Side-chain changes in a nanobody designed against a TonB family protein

The target was an energy transducer TonB family protein from Cystobacterineae: MWIPTLVLCVLSATAEVPVTPPVPLEAPPPVLPAHVPPPEIPATVLLRVTIDTAGEVSHVEVRQTAGVHFDRAAMAAAVKWRFQPARRGDVPIEVRVDVPVTFVPPVHGHHLETVEASGHGP

The starting binder was a nanobody (VHH), numbered here sequentially along its chain: QVQLQESGGGLVQAGGSLRLSCVASGRTSNIIITVWFRQAPGKERKFVAAIDRYQIAYAESVKGRFTISRDNAKNTVHLQMNSLKPEDTAVYYCHSQVWFSAEDYWGKGTQVTVSS

A model of the two together, with the target as the first chain:
């Protein structure tokens, strides 16, 4: 009668090296074309941005639209953004991240008092 | 992962001034834009002023009377409100959006009451 073989099952949790997020370096705001009316209420485009190992934007997609003109302006701005790349430990990695881009209303054009007084400095 | 807290509201006579502060805590280096909104009772929230790294914007109804500014060392955005009118009476909220998050971050609001 043989002693049964003891199978030692060792469940090892593999520790993963931490991922640090990208750091924005330059992110100039989007520019609406002159013929596009500004929004009546704040309008937000949610972008998904691919940031490569050099910290440059290699791909942009719209996750949540605010309308074609706002979407296009947001994407045109995003391709110019620069980052320190995300890292796994000390190694730069490519990541895909969400970035909200908000357009604010500039003017309610019926308040003439504010417009007419705008030239007064401190 | 940002928390916002407003302060500086109160009761003031028409023509007076108040200075609101919005203090941010948490991952404040990720803030893209901070916006002041206001909401009168029974009304929709309305845009007041916005500041990001590159530009400042105002609602037409407050332009020339209100000034938004930022103190990065204190992670604080200020709203200086001069020449206050009864129509400025509202709860004032600060709101921020941050890099790499689809979430909206709001303060609890501060009451501003302008008496005639």
């Amino acid at each position: 009668m043989w002693i049964p073989t003891l199978v030692l099952c060792v469940l090892s949790a593999t520790a993963e090296v931490p991922v640090t997020p990208p750091v924005p370096l330059e992110a100039p705001p989007p520019v609406l074309p002159a013929h596009v009316p500004p929004p009546e209420i704040p309008a937000t485009v949610l972008l998904r941005v691919t940031i490569d190992t050099a910290g440059e934007v290699s791909h942009v997609e719209v996750r949540q639209t605010a309308g074609v003109h706002f979407d296009r302006a947001a994407m045109a701005a995003a391709v110019k953004w620069r980052f320190q790349p995300a890292r796994r430990g000390d190694v730069p990695i490519e990541v895909r991240v969400d970035v909200p881009v908000t357009f604010v209303p500039p003017v309610h054009g019926h308040h003439l008092e504010t417009v007419e007084a705008s030239g007064h400095g401190p | 992962q940002v928390q916002l807290q407003e302060s500086g509201g109160g009761l003031v006579q028409a023509g007076g001034s108040l200075r609101l502060s919005c203090v941010a805590s948490g991952r404040t280096s990720n803030i893209i834009i901070t916006v002041w909104f206001r909401q009168a009772p029974g009304k929709e929230r309305k845009f007041v002023a916005a500041i990001d790294r590159y530009q400042i914007a105002y609602a037409e109804s407050v332009k020339g009377r209100f000034t938004i500014s930022r103190d990065n060392a204190k992670n604080t955005v200020h709203l200086q409100m001069n020449s206050l009118k009864p129509e400025d009476t509202a709860v004032y909220y600060c709101h921020s959006q941050v890099w790499f998050s689809a979430e909206d971050y709001w303060g609890k609001g501060t009451q501003v009451t302008v008496s005639s």

The site combined target strands with proline-rich loops. In the binder's CDR3, W99 and F100 lay against a nonpolar patch around target P24, F83 and V99, while Q97 hydrogen-bonded to target T44 and T102. CDR2 met the target stretch from L25 to P29, and framework F47 rested on target V104 and P105. Nothing here was measured; every structure and outcome was computed. Each trial altered the best binder so far, called the reference.

1. With V98A and S101Y in CDR3, the predicted hold on the target was far looser than that of the starting reference. Binder V98 had only grazed target P100, while S101 had made a backbone hydrogen bond with target D98. The variant could not be placed with confidence. Tyrosine can make the same backbone bond, so its bulk, or lost support from the valine, may have disturbed the loop.

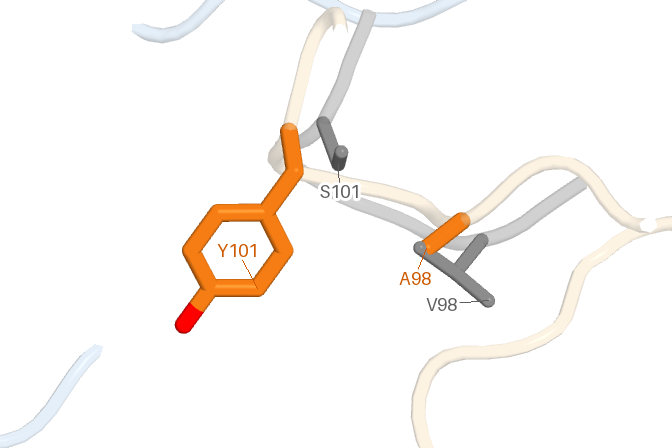
The S101Y and V98A changes, with old side chains gray and new ones orange; target residues, blue in close-ups, are too distant to be drawn here. Dashes in these pictures mark polar contacts in a single prediction; the text counts only contacts that most of the models share.

2. Against the reference, I32F with F100M was predicted to lose heavily on binding. In CDR1, I32 had rested on target P100. Binder F100 had fitted against target P22, P24, F83, V97 and V99, its backbone bonded to that of D98. No reliable arrangement emerged. Flexible methionine may have been a poor substitute for a flat ring, or the larger F32 may have crowded the interface.

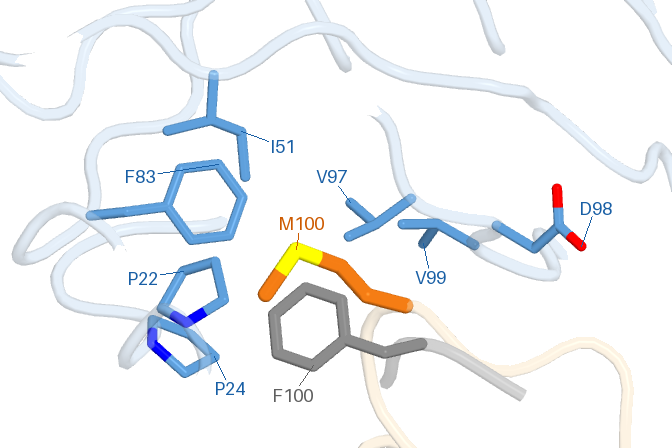
F100M laid onto the earlier pose, with target P22, P24, I51, F83 and V97 to V99.

3. The variant with Y58L and W99Y was modelled as a much weaker binder than the reference. Y58 in CDR2 had merely brushed target P106, whereas W99 had nestled among target P24, A27, W81, F83 and V99. The variant's position was uncertain. The smaller, hydroxyl-bearing tyrosine plausibly suited this nonpolar patch less well, although the two changes were not separated.

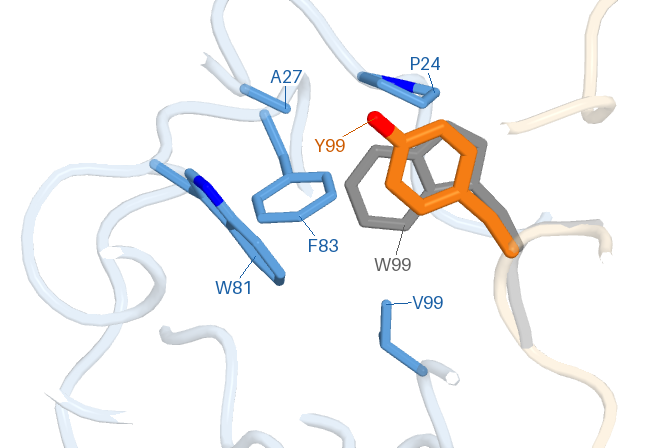
W99Y with target P24, A27, W81, F83 and V99.

4. For R53L with Y54M, binding was expected to be far weaker than the reference's. These CDR2 residues had hydrogen-bonded to the target backbone at L25 and A27 respectively, and Y54 had also lain along target A27, P28 and P29. No dependable complex was obtained. Losing the polar groups and the aromatic ring together may have left the loop poorly anchored.

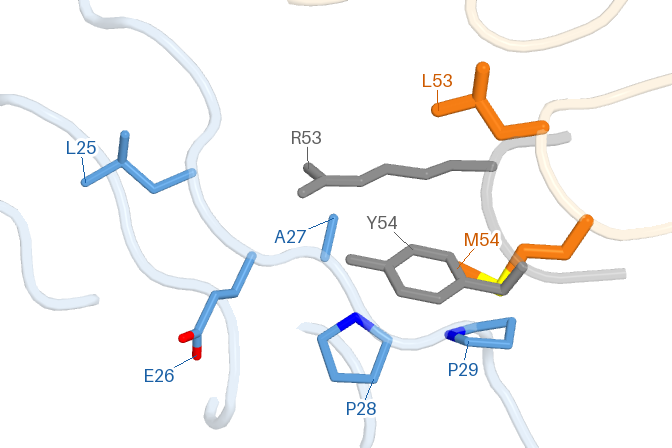
Y54M and R53L beside target L25 to P29.

5. With N30L in CDR1, predicted engagement of the target intensified. The asparagine had made no lasting contact, whereas the leucine lightly touched target P24, and the binder shifted. A nonpolar side chain probably suited this edge of the patch, though so light a contact hardly explained the whole gain. This variant became the reference.

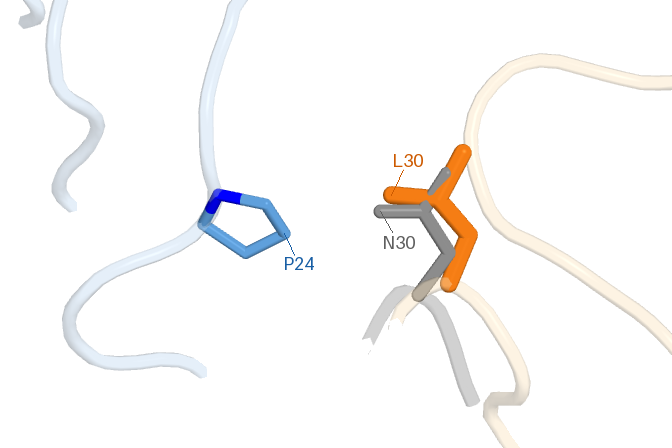
N30L with target P24.

6. After W99F, computed affinity for the target decreased sharply. Phenylalanine kept the contacts with target P24, A27, F83 and V99 but lost W81, and the binder moved. As a lone change, it suggested that an aromatic ring was insufficient here and that the patch called for the reach of tryptophan's fused rings.

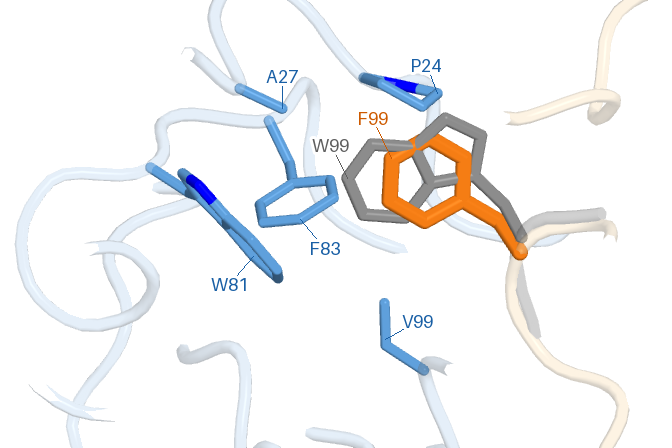
W99F among target P24, A27, W81, F83 and V99.

7. Judged against the reference, the variant with Y54W and V98L had a firmer predicted hold. The binder repositioned, and residue 54 exchanged its hydrogen bond to target A27 and its contacts along A27 to P29 for a glancing touch on target V115. Binder L98, like valine, only skimmed target P100. The contacts did not explain the gain, and neither change could be credited alone. Both were carried forward with N30L.

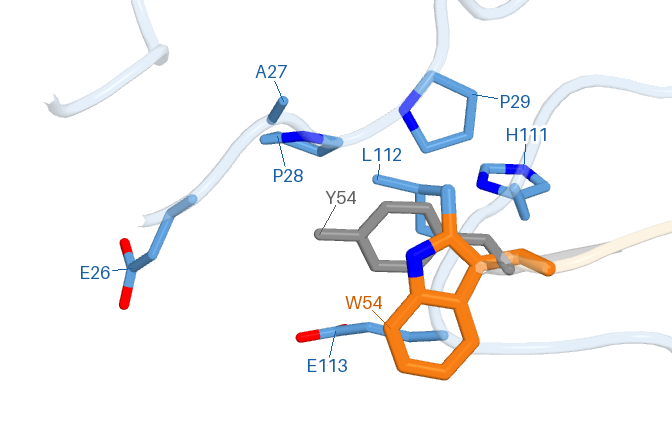
Y54W with target E26 to P29 and H111 to E113.

8. Against the reference, I56N with D104I lost by a wide margin in predicted binding. Residue 56 in CDR2 grazed target V107 before and after, and residue 104 in CDR3 had no stable target partner in either form. The binder shifted, bringing its W54 against target P28. These contacts left the loss unexplained, although swapping polar and nonpolar character might have altered the loops themselves.

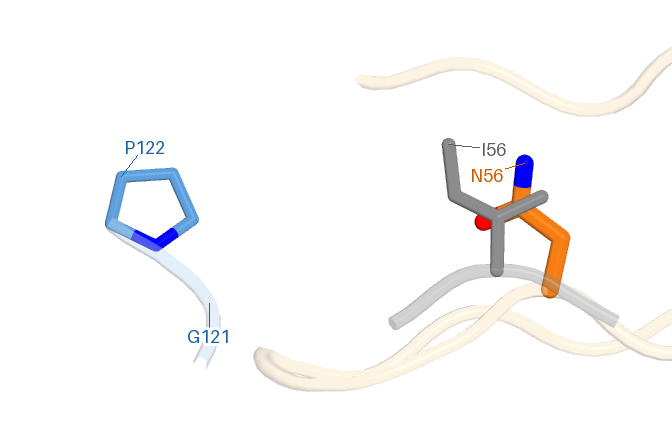
I56N with target G121 and P122.

9. The variant combining W99F and A102Q was predicted to be a far weaker binder than the reference. Binder W99 had filled its nonpolar patch, and A102 had sat against target L46 and D98. The variant found no convincing placement. Glutamine may have been too large for alanine's space, but W99F had already been costly alone, so the part played by A102Q remained unknown.

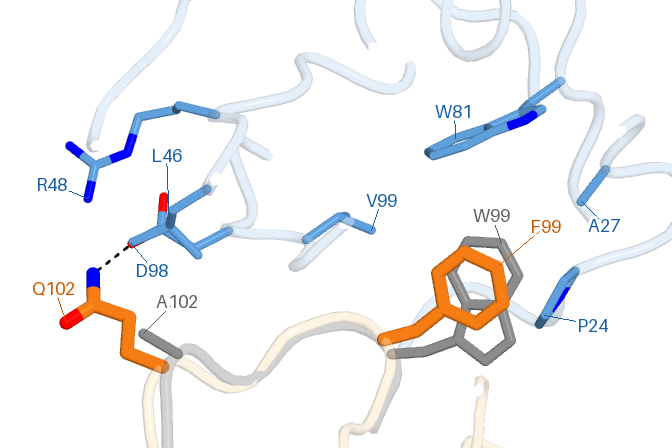
W99F and A102Q with target P24, A27, L46, R48, W81, D98 and V99.

10. For W54F with W99F, expected binding was much weaker than the reference's. Binder W54 had only brushed target V115, while W99 had made extensive contact around target W81 and F83. The new contacts could not be assigned reliably. The smaller ring at position 99 was again the likely burden, and the change at 54 did not rescue it.

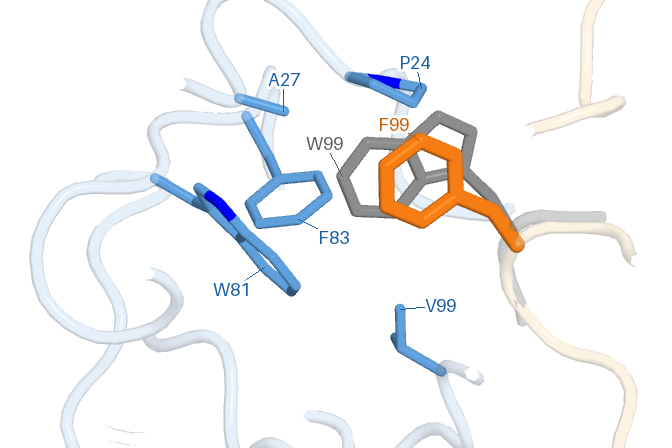
W99F beside target P24, A27, W81, F83 and V99.

11. With L98P and A102G, modelled engagement of the target waned greatly. Binder L98 had skimmed target P100, and A102 had leaned on target L46 and D98. No well-defined complex resulted. Proline restricts the backbone, while glycine loosens it and lacks alanine's methyl group, so either could have unsettled the turn presenting binder W99 and F100.

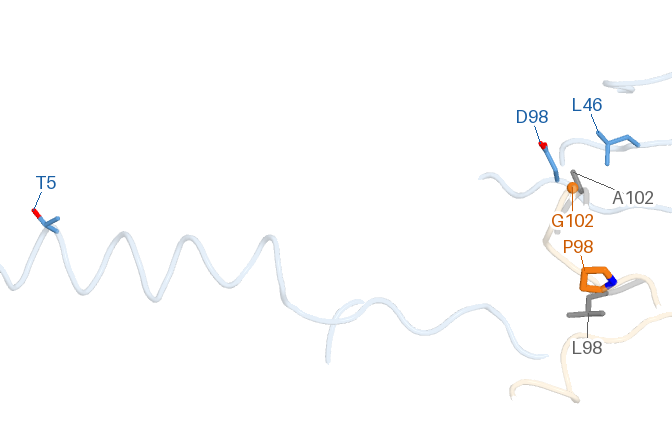
A102G and L98P with target T5, L46 and D98.

12. After L98G and F100K, predicted affinity fell steeply. Binder L98 had made little contact, but F100 had lain against target P22, P24, F83 and V97 while pairing with the backbone of D98. The variant's placement was unresolved. Burying a charged lysine among those nonpolar residues would probably be costly, and glycine may have added disorder to the loop.

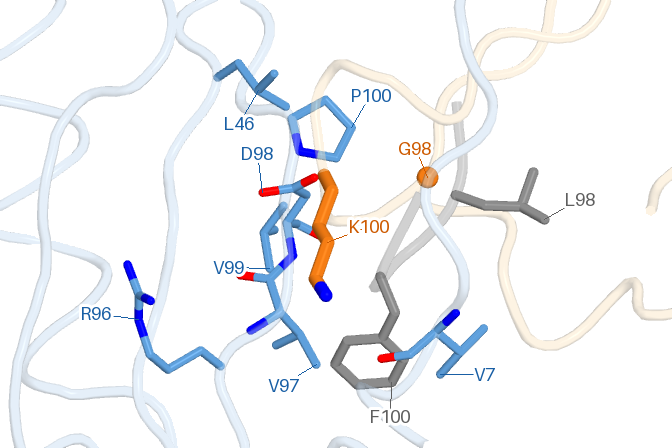
F100K and L98G laid onto the earlier pose, with target V7, L46 and R96 to P100.

13. With L30F and L98K, the computed hold on the target was looser than the reference's. Binder L30 by then rested on target P24, and phenylalanine extended that contact to V23. Binder K98 still only grazed target P100. The binder moved, and its W54 settled against target A27 and P28. The added contacts did not account for the loss, which might have reflected the new charge beside a nonpolar surface.

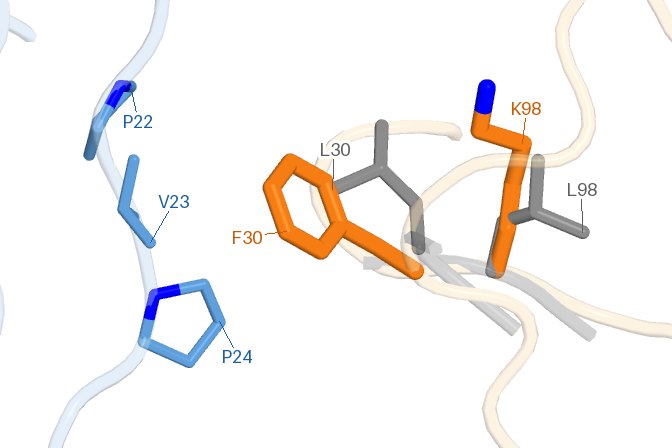
L30F and L98K with target P22, V23 and P24.

14. Against the reference, I33A in CDR1 was predicted to lose badly on binding. A faint contact with target V104 disappeared, while binder W54 gained contact with target P28 and binder F100 with target V99. So small a loss at the interface poorly explained the result. Isoleucine may instead have braced the neighbouring binder loops.

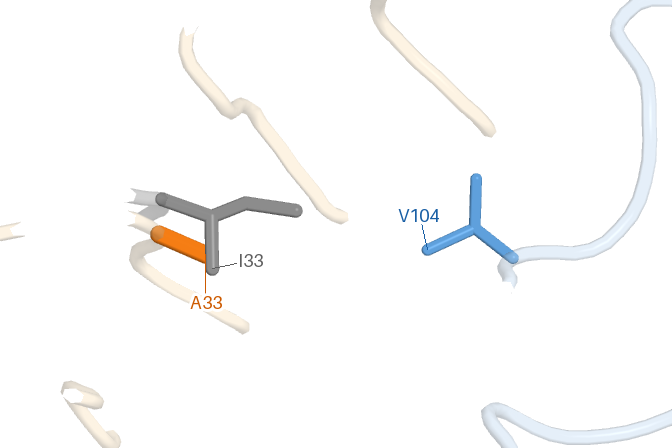
I33A with target V104.

15. The variant with Q55D and F100W was a much weaker predicted binder than the reference. Q55 in CDR2 had held no persistent contact, whereas F100 had fitted among target P22, P24, F83 and V97. No trustworthy arrangement was found. Tryptophan may have been too bulky for that space, although an effect of the new negative charge could not be excluded.

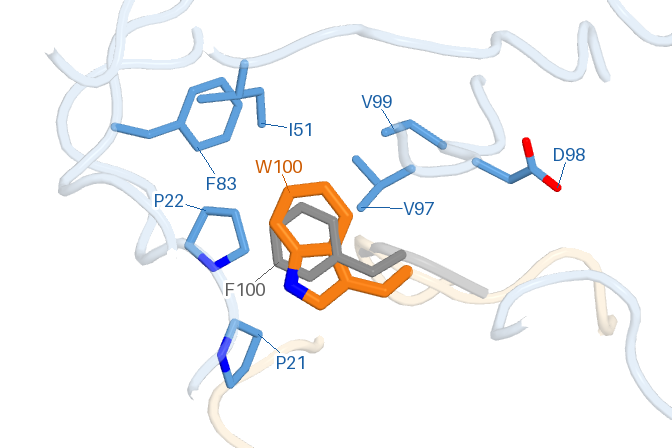
F100W with target P21, P22, I51, F83 and V97 to V99.

16. For T28V with A57G, binding was expected to be stronger than the reference's. Residue 28 in CDR1 made no sustained contact in either form. In CDR2, A57 had pressed on target V104; glycine only brushed V104 and P105, while binder A50 came against V104. Removing the methyl group may have let CDR2 settle differently, but T28V could also have contributed. Both changes were kept.

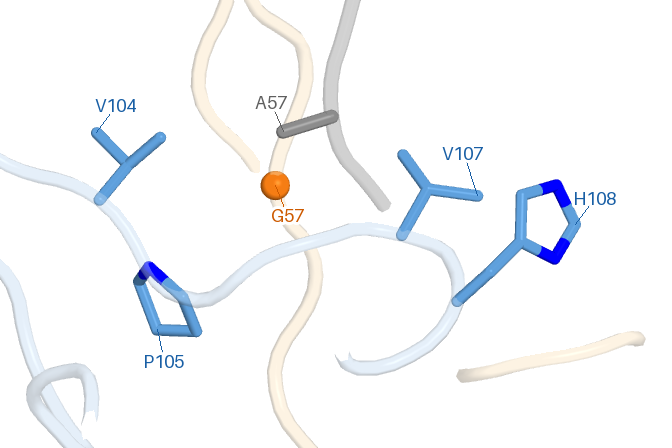
A57G with target V104, P105, V107 and H108.

The best design carried T28V, N30L, Y54W, A57G and V98L, and was predicted to bind far better than the start: QVQLQESGGGLVQAGGSLRLSCVASGRVSLIIITVWFRQAPGKERKFVAAIDRWQIGYAESVKGRFTISRDNAKNTVHLQMNSLKPEDTAVYYCHSQLWFSAEDYWGKGTQVTVSS

In its confidently modelled interface, binder W54 lay on target A27 and P29, and binder I33 on target T102. Binder Q55 hydrogen-bonded to the backbone of target T102 and contacted V104.

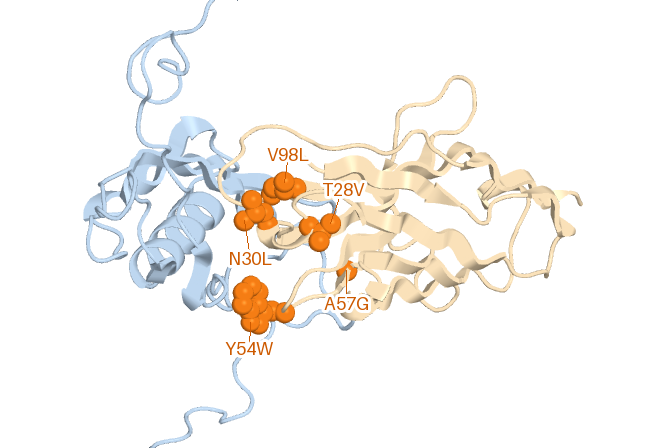
The whole final complex, with the target pale blue, the binder pale orange and side chains that differ from the start as orange spheres.

For this target, the predictions favoured an interface carried by CDR3. The clearest preference was for tryptophan at binder position 99, reaching target W81, since even phenylalanine fell far short. Phenylalanine at 100 and a small alanine at 102 also appeared suitable, though their alternatives were tried only alongside other changes. Polar contacts completed the fit, from binder Q97 to target T44 and T102 and from the backbone of binder 100 and 101 to target D98.

Around that core, the favoured binder had leucine at 30, isoleucine at 32 and 33, and a framework phenylalanine at 47 against target prolines. W54 with L98, and V28 with G57, were supported only as pairs. The predictions argued against shrinking binder residues 33 or 99 and, less certainly, against replacing F100 or putting proline, glycine or a charge at 98.